User: The target is the DNA-binding protein H-NS-like C-terminal domain-containing protein from Roseicella frigidaeris.

Target sequence: MSVAELTALRDAAEAKRLEKLEDAKTAVIERARAEIEQLGLSFESVFPKVAQSPAESSRRTRRDAGAPVPVKFRGPNGETWSGRGRMSKWLQALEAEGQSRADFAVK

Starting binder: SRRRRFRRLIRMLKRIIRRRKRELERRMRRFIRRVVRRFRRGEASEDVMDEADEEFEEMANEKAMLEVLLEVLDELQ

The two are predicted to dock like this:
């Protein structure tokens, strides 16, 4: 076995370990999200920094380097809003009824 | 035999890890309720929220590691 082959095996095993840890952490966070939402709050309101992931931040930075603006909010009837410019009327109406914009964010 | 002792060791480790995981889950639940109560009372300053975010992330990381460890031990049986 060459050193290159041993190095590739180590790197593949480490990548798999990290993937399993990220998947497990995501599952833990999703369970906590469900618990907080059952208590009537938005997870993003209580733990805003945990709701932001390094992978999402890196992807957003890369996407901003020339990508079109993605849909950021989706309504109960399939309405959408990019989060840019003037707030959509469907979302304004929902906020006037007392609902939070965070409940309709695309995650 | 060595294989029988090995399997017994694996079962004992899994039991310990499951106990720690349940303990951590209870801690996280109490912590979440405390943070939510503080948030509702308007007692959540930026510093308090930053500390809560860090503490939650540490507990989530630990729980994720315990879950992965149980997966590995399952594969060794």

Advisor: Every structure and effect here is judged by computer prediction, with nothing measured in a lab.

User: What do binder mutations Phe31His and Ala60Val do? Phe31 rests on target Phe47, and Ala60 grazes target Val28.

Advisor: The mutant is a better predicted binder and becomes the best design so far. His31 keeps the Phe47 contact, while Val60 settles against target Val28 and Ile29, plausibly filling hydrophobic space that alanine leaves open.

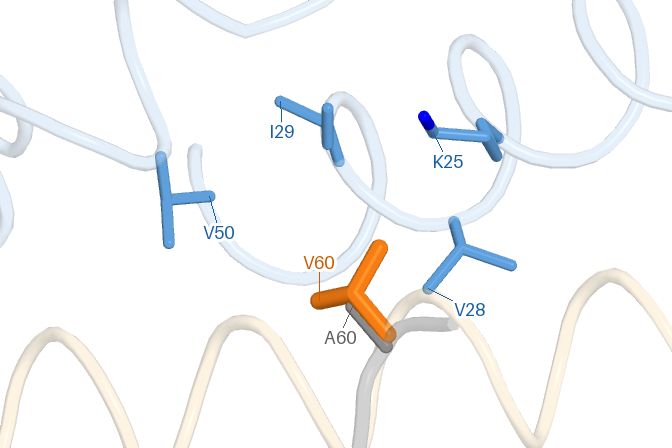
Ala60Val near target Val28 and Ile29, with the old side chain gray, the new one orange and target residues blue. In every panel, a dashed line is a polar contact in that particular model; some don't hold up in repeat predictions, and the text doesn't count them.

User: And Asp47Ser with Val68Glu? Asp47 has no stable partner; Val68 lies against target Lys20 and Leu21.

Advisor: This pair is computed to be unfavorable and is dropped. Ser47 stays unengaged, and Glu68 only brushes those target residues. Nonpolar packing probably matters more here than a charge complementary to lysine.

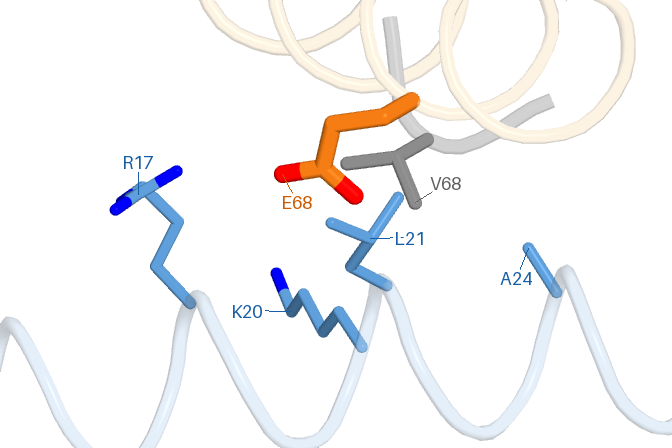
Val68Glu near target Lys20 and Leu21.

User: What about Lys63Leu and Glu71Tyr? Lys63 touches target Val28 near the like-charged Arg31, and Glu71 forms a salt bridge with target Lys20.

Advisor: Together they are predicted to be advantageous, and both are kept. The binder repositions, Leu63 retains Val28, and Tyr71 lies along target Lys16 and Lys20. Relieved repulsion and a ring against the lysine stems may both help.

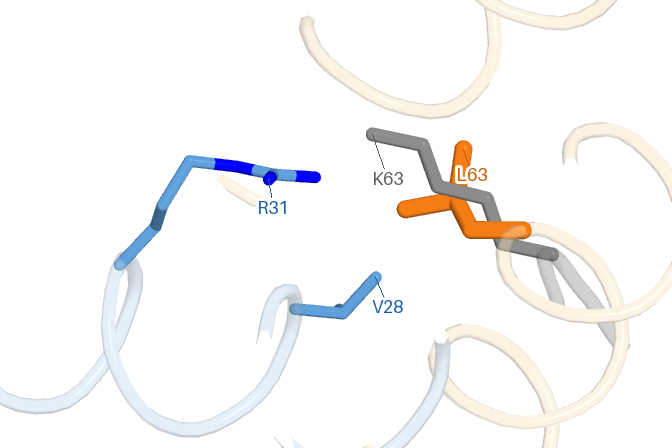
Lys63Leu near target Val28 and Arg31.

User: How do Phe39Met, Glu43Arg and Phe56Ser fare? Phe39 contacts target Leu41 and Ser45, Glu43 nothing consistently, and Phe56 target Ala32, Phe43, Phe47 and Val50.

Advisor: They give a much poorer predicted binder and are discarded. The binder shifts, Met39 meets target Val46, Arg43 stays free, and Ser56 keeps only Phe47. Removing a large ring from a hydrophobic cluster is the likeliest cause.

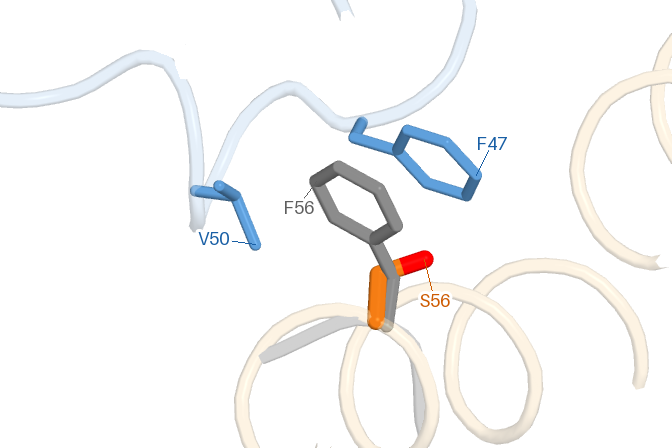
Phe56Ser near target Phe47 and Val50.

User: And Ala44Gly with Glu67Arg? Ala44 sits in the binder's loop without a partner; Glu67 touches target Ala24.

Advisor: They are predicted to be tolerated, without gain, so neither is kept. Despite some repositioning, Gly44 remains unengaged and Arg67 still touches Ala24, suggesting that charge matters little there.

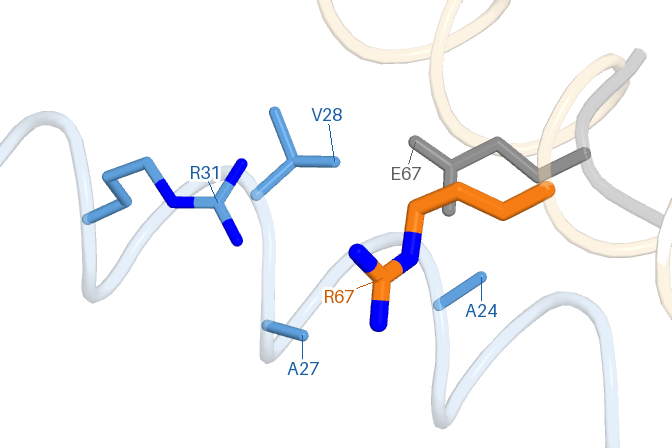
Glu67Arg near target Ala24 and Arg31.

User: What about Arg40Lys and Asp53Gly? Arg40 hydrogen-bonds to the backbone of target Leu39. Asp53 touches target Phe47 and Lys49 and bonds to the backbone of Lys49 and Val50.

Advisor: The pair is computed to be favorable, giving a new best design so far. In a shifted arrangement, Lys40 keeps the hydrogen bond and adds target Leu41, while Gly53 only skims Phe47 and Val50. Removing a charge beside hydrophobic residues might help, but the contacts don't settle it.

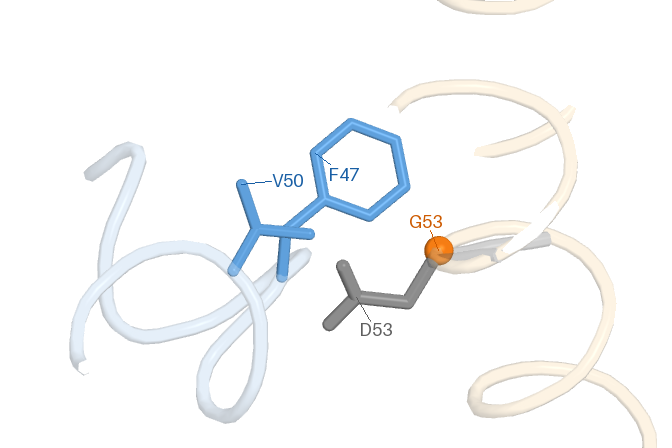
Asp53Gly near target Phe47 and Val50.

User: Next come Glu25Arg and Asp47Gly. Glu25 forms a salt bridge with target Arg31, and Asp47 has no partner.

Advisor: The prediction is essentially unchanged, and neither is adopted. Gly47 makes no lasting contact, and Arg25 puts a like charge near Arg31, so that bridge seems dispensable.

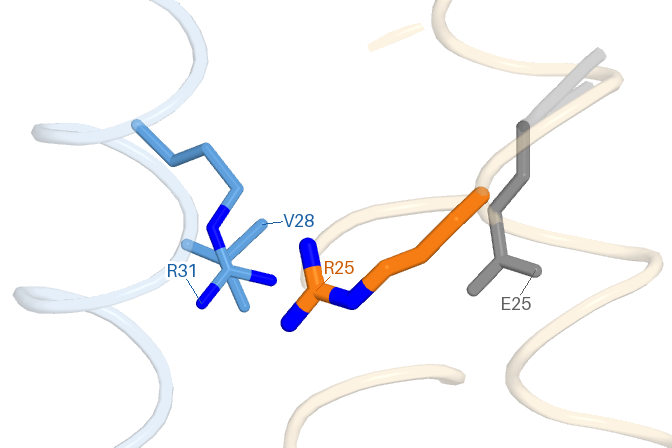
Glu25Arg near target Val28 and Arg31.

User: And Glu25Met with Phe56Ile, changing that same bridge and the ring among target Ala32, Phe43, Phe47 and Val50?

Advisor: This is a poorer predicted binder and is set aside. The binder moves, Met25 leans on target Arg31, and Ile56 reaches only Phe47. Since position 25 accepted arginine, the missing ring is the likelier problem.

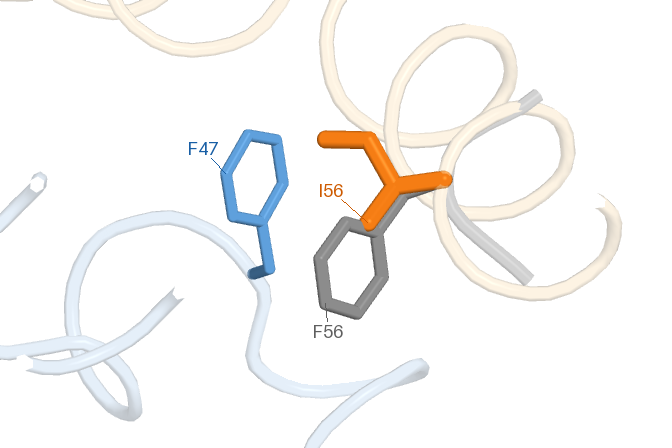
Phe56Ile near target Phe47.

User: What about Val36Leu and Glu67Phe? Val36 nestles against target Leu39 and Leu41, and Glu67 touches target Ala24.

Advisor: The pair is predicted to be highly damaging and is rejected. Leu36 contacts target Ile36 and Val46 instead, Phe67 adds target Val28, and binder Lys40 loses its backbone hydrogen bond. Extra bulk at 36 may disturb a snug fit, though Phe67 could contribute.

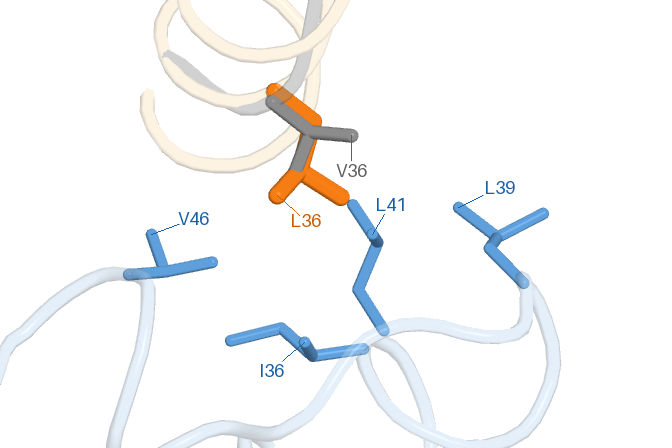
Val36Leu near target Ile36, Leu39, Leu41 and Val46.

User: And Glu57Asp with Met65His? Glu57 rests on target Val50, and Met65 grazes target Leu21.

Advisor: They are computed to be neutral and are left out. Asp57 loosens its contact while His65 firms up against Leu21, so the effects may be small or may cancel.

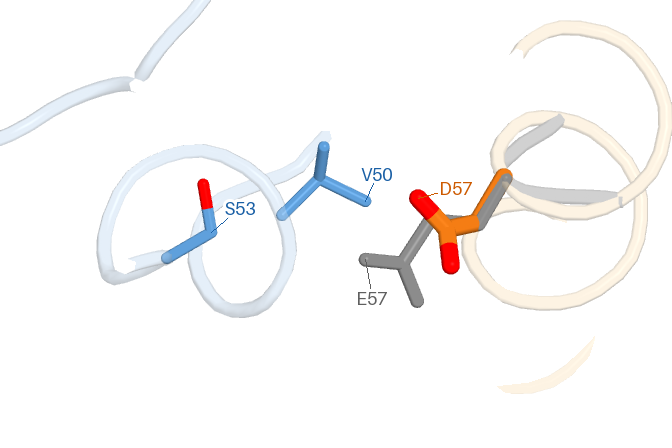
Glu57Asp near target Val50.

User: How about Val35Gln and Ala64Leu? Val35 touches target Phe47, and Ala64 sits against target Ala24 and Lys25.

Advisor: The mutant is a far poorer predicted binder and goes no further. No reliable bound arrangement emerges, so its contacts are unknown. Leucine may crowd the target helix, or glutamine may be too polar beside Phe47.

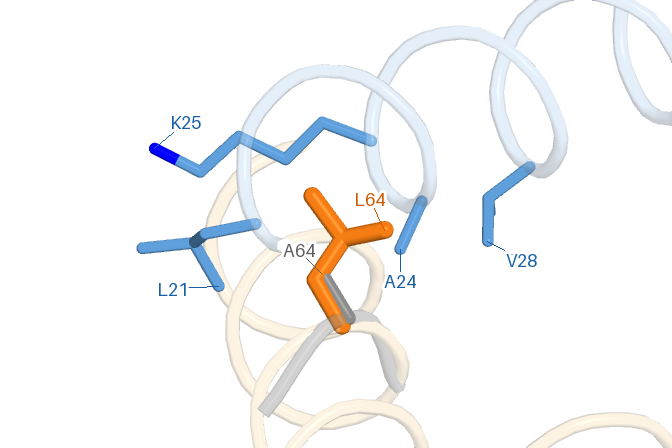
Ala64Leu laid onto the earlier complex, near target Ala24 and Lys25.

User: What of Phe39Val, Met65Glu and Glu67Ile? Phe39 contacts target Leu41 and Ser45, Met65 skims target Leu21, and Glu67 touches target Ala24.

Advisor: The trio is predicted to be advantageous and becomes the best design so far. Val39 keeps Leu41, Glu65 meets Leu21, and Ile67 keeps Ala24. Binder Val35 and Val36 now reach target Val46, perhaps because the smaller residue 39 allows closer seating, though no mutation is tested alone.

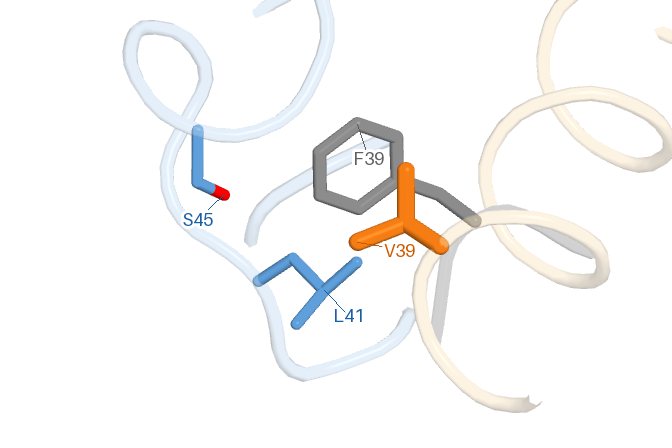
Phe39Val near target Leu41 and Ser45.

User: And Arg29Tyr with Glu54Tyr? Arg29 forms a salt bridge with target Glu35, and Glu54 touches target Arg86.

Advisor: Both are predicted to be tolerated, but the best design so far stands. Tyr29 still rests on Glu35, and Tyr54 has no steady partner, suggesting that neither original charge is essential.

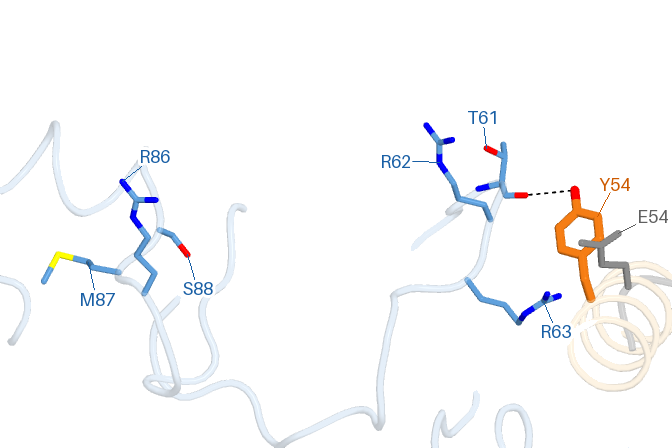
Glu54Tyr near target Arg86 and Ser88.

User: What about Ile32Glu, Phe56Ile and Ala64Gly? Ile32 contacts target Ala32, Ile36 and Phe47, Phe56 fills its hydrophobic cluster, and Ala64 meets target Ala24 and Lys25.

Advisor: This set is computed to be very unfavorable and is dropped. The binder shifts, Glu32 keeps only Ala32, Ile56 disengages, and Gly64 merely brushes target Arg17 and Leu21. Nonpolar packing thins at every changed site, probably explaining the loss.

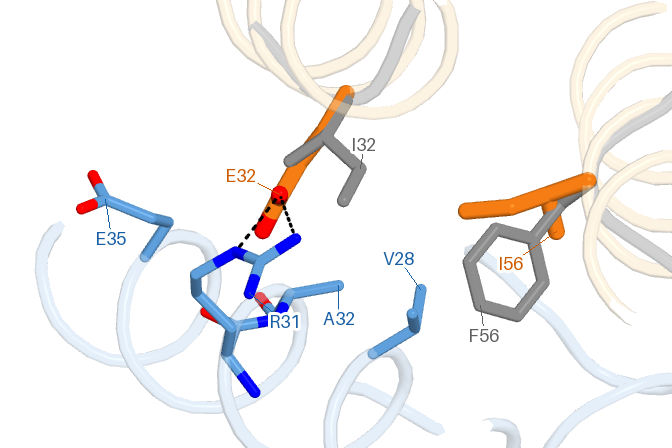
Ile32Glu and Phe56Ile near target Val28, Arg31, Ala32 and Glu35.

User: And Lys40Leu with Glu58Phe? Lys40 bonds to the backbone of target Leu39 and touches target Leu41; Glu58 hydrogen-bonds to target Ser88.

Advisor: The mutant is an equally good predicted binder and is not adopted. Leu40 keeps Leu41, while Phe58 has no stable contact. Both hydrogen bonds disappear, so they seem to contribute little.

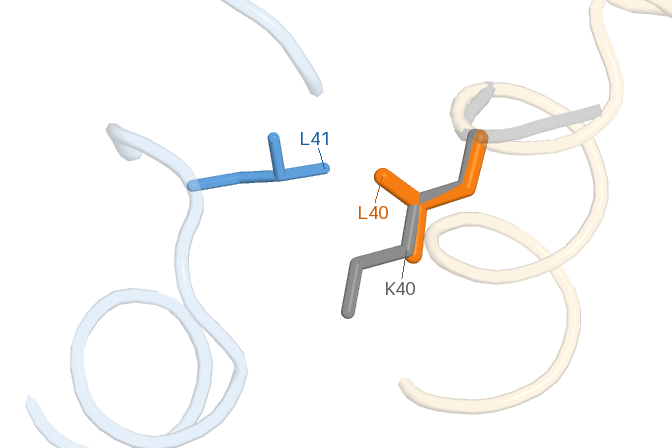
Lys40Leu near target Leu41.

User: How do Val36Arg and Glu54Tyr fare? Val36 fits among target Leu39, Leu41 and Val46, and Glu54 touches target Arg86.

Advisor: They are predicted to be severely damaging and are discarded. Arg36 keeps both leucines and bonds to the Leu39 backbone but loses Val46, and binder Lys40 loses its contacts. Tyr54, grazing target Lys49, was tolerated earlier, which points to arginine being too large or polar here.

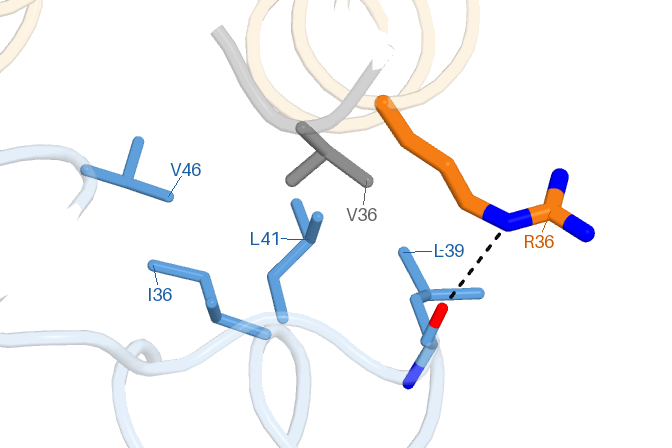
Val36Arg near target Leu39, Leu41 and Val46.

User: And Val39Tyr with Phe56Glu? Val39 touches target Leu41, and Phe56 spans target Ala32, Phe43, Phe47 and Val50.

Advisor: A poorer predicted binder results, so neither is kept. The binder shifts, Tyr39 retains Leu41, and Glu56 holds only Phe47. A carboxylate is probably a poor substitute for the ring in these oily surroundings.

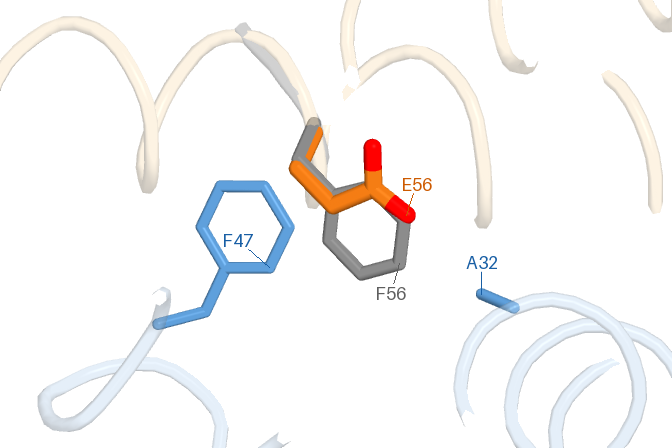
Phe56Glu near target Ala32 and Phe47.

User: What about Asp50Glu and Glu51Gln? Asp50 forms a salt bridge with target Lys49, and Glu51 has no partner.

Advisor: The computed effect is negligible, and the best design so far stays. Glu50 preserves the bridge and Gln51 remains free, as expected for such conservative changes.

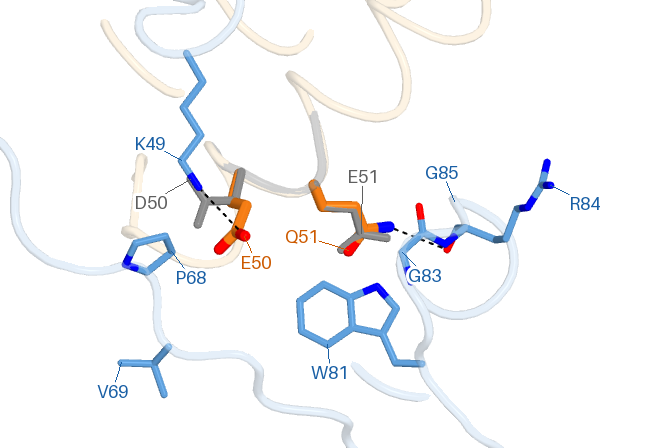
Asp50Glu and Glu51Gln near target Lys49.

User: And Ile32Leu with Val39Asp? Ile32 contacts target Ala32, Ile36 and Phe47, and Val39 touches target Leu41.

Advisor: The pair is computed to be unfavorable and is rejected. Leu32 keeps those partners and adds target Glu35, and Asp39 stays on Leu41, but the binder shifts and its Val35 and Val36 lose target Val46. A charge beside Leu41 may be responsible, or leucine's different shape.

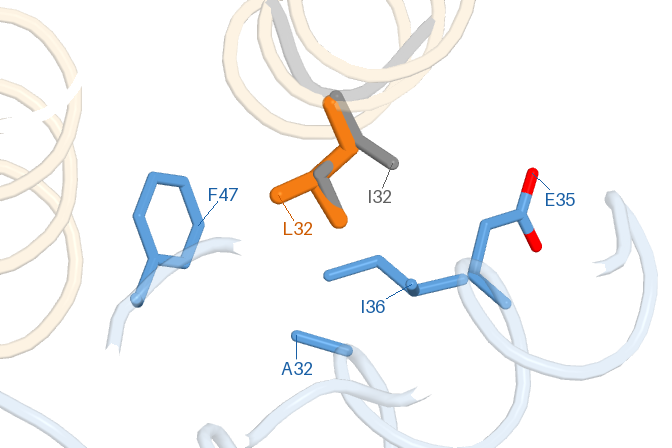
Ile32Leu near target Ala32, Glu35, Ile36 and Phe47.

User: Which design is best overall, and what does this target want?

Advisor: The best carries Phe31His, Phe39Val, Arg40Lys, Asp53Gly, Ala60Val, Lys63Leu, Met65Glu, Glu67Ile and Glu71Tyr. It is a far better predicted binder than the start, with a confidently modelled interface.

Final binder: SRRRRFRRLIRMLKRIIRRRKRELERRMRRHIRRVVRRVKRGEASEDVMDEAGEEFEEMVNELAELIVLLYVLDELQ

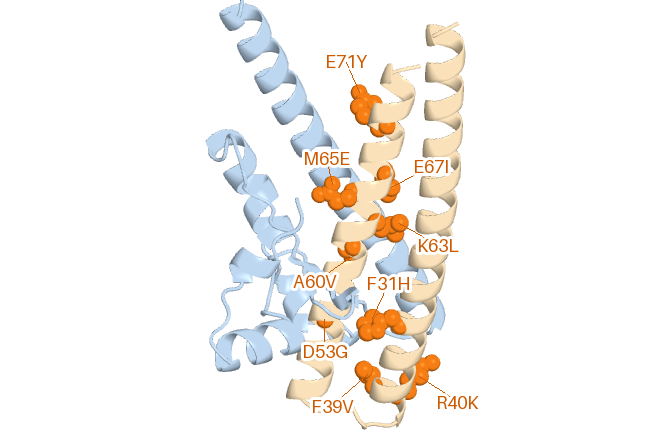
The final complex, with the target pale blue, the binder pale orange and the changed side chains as orange spheres.

The predictions favor a mostly hydrophobic face spread over both binder helices, although mutations came in groups, so individual roles are inferred. On the first helix, they favor compact, branched side chains: Ile32, Val35, Val36 and Val39, covering target Ala32, Ile36, Leu39, Leu41, Val46 and Phe47. On the second, they favor aromatic Phe56 beside target Phe43, Phe47 and Val50, nonpolar Val60 and Leu63 on target Val28, small Ala64 against target Ala24, and Val68 and Tyr71 along target Lys20.

The salt bridges and hydrogen bonds from binder positions 25, 29, 40 and 58 appear negotiable. The predictions argue against replacing Phe56, enlarging Val36, changing the size of Ala64, or putting acidic residues at binder positions 32, 39 and 68.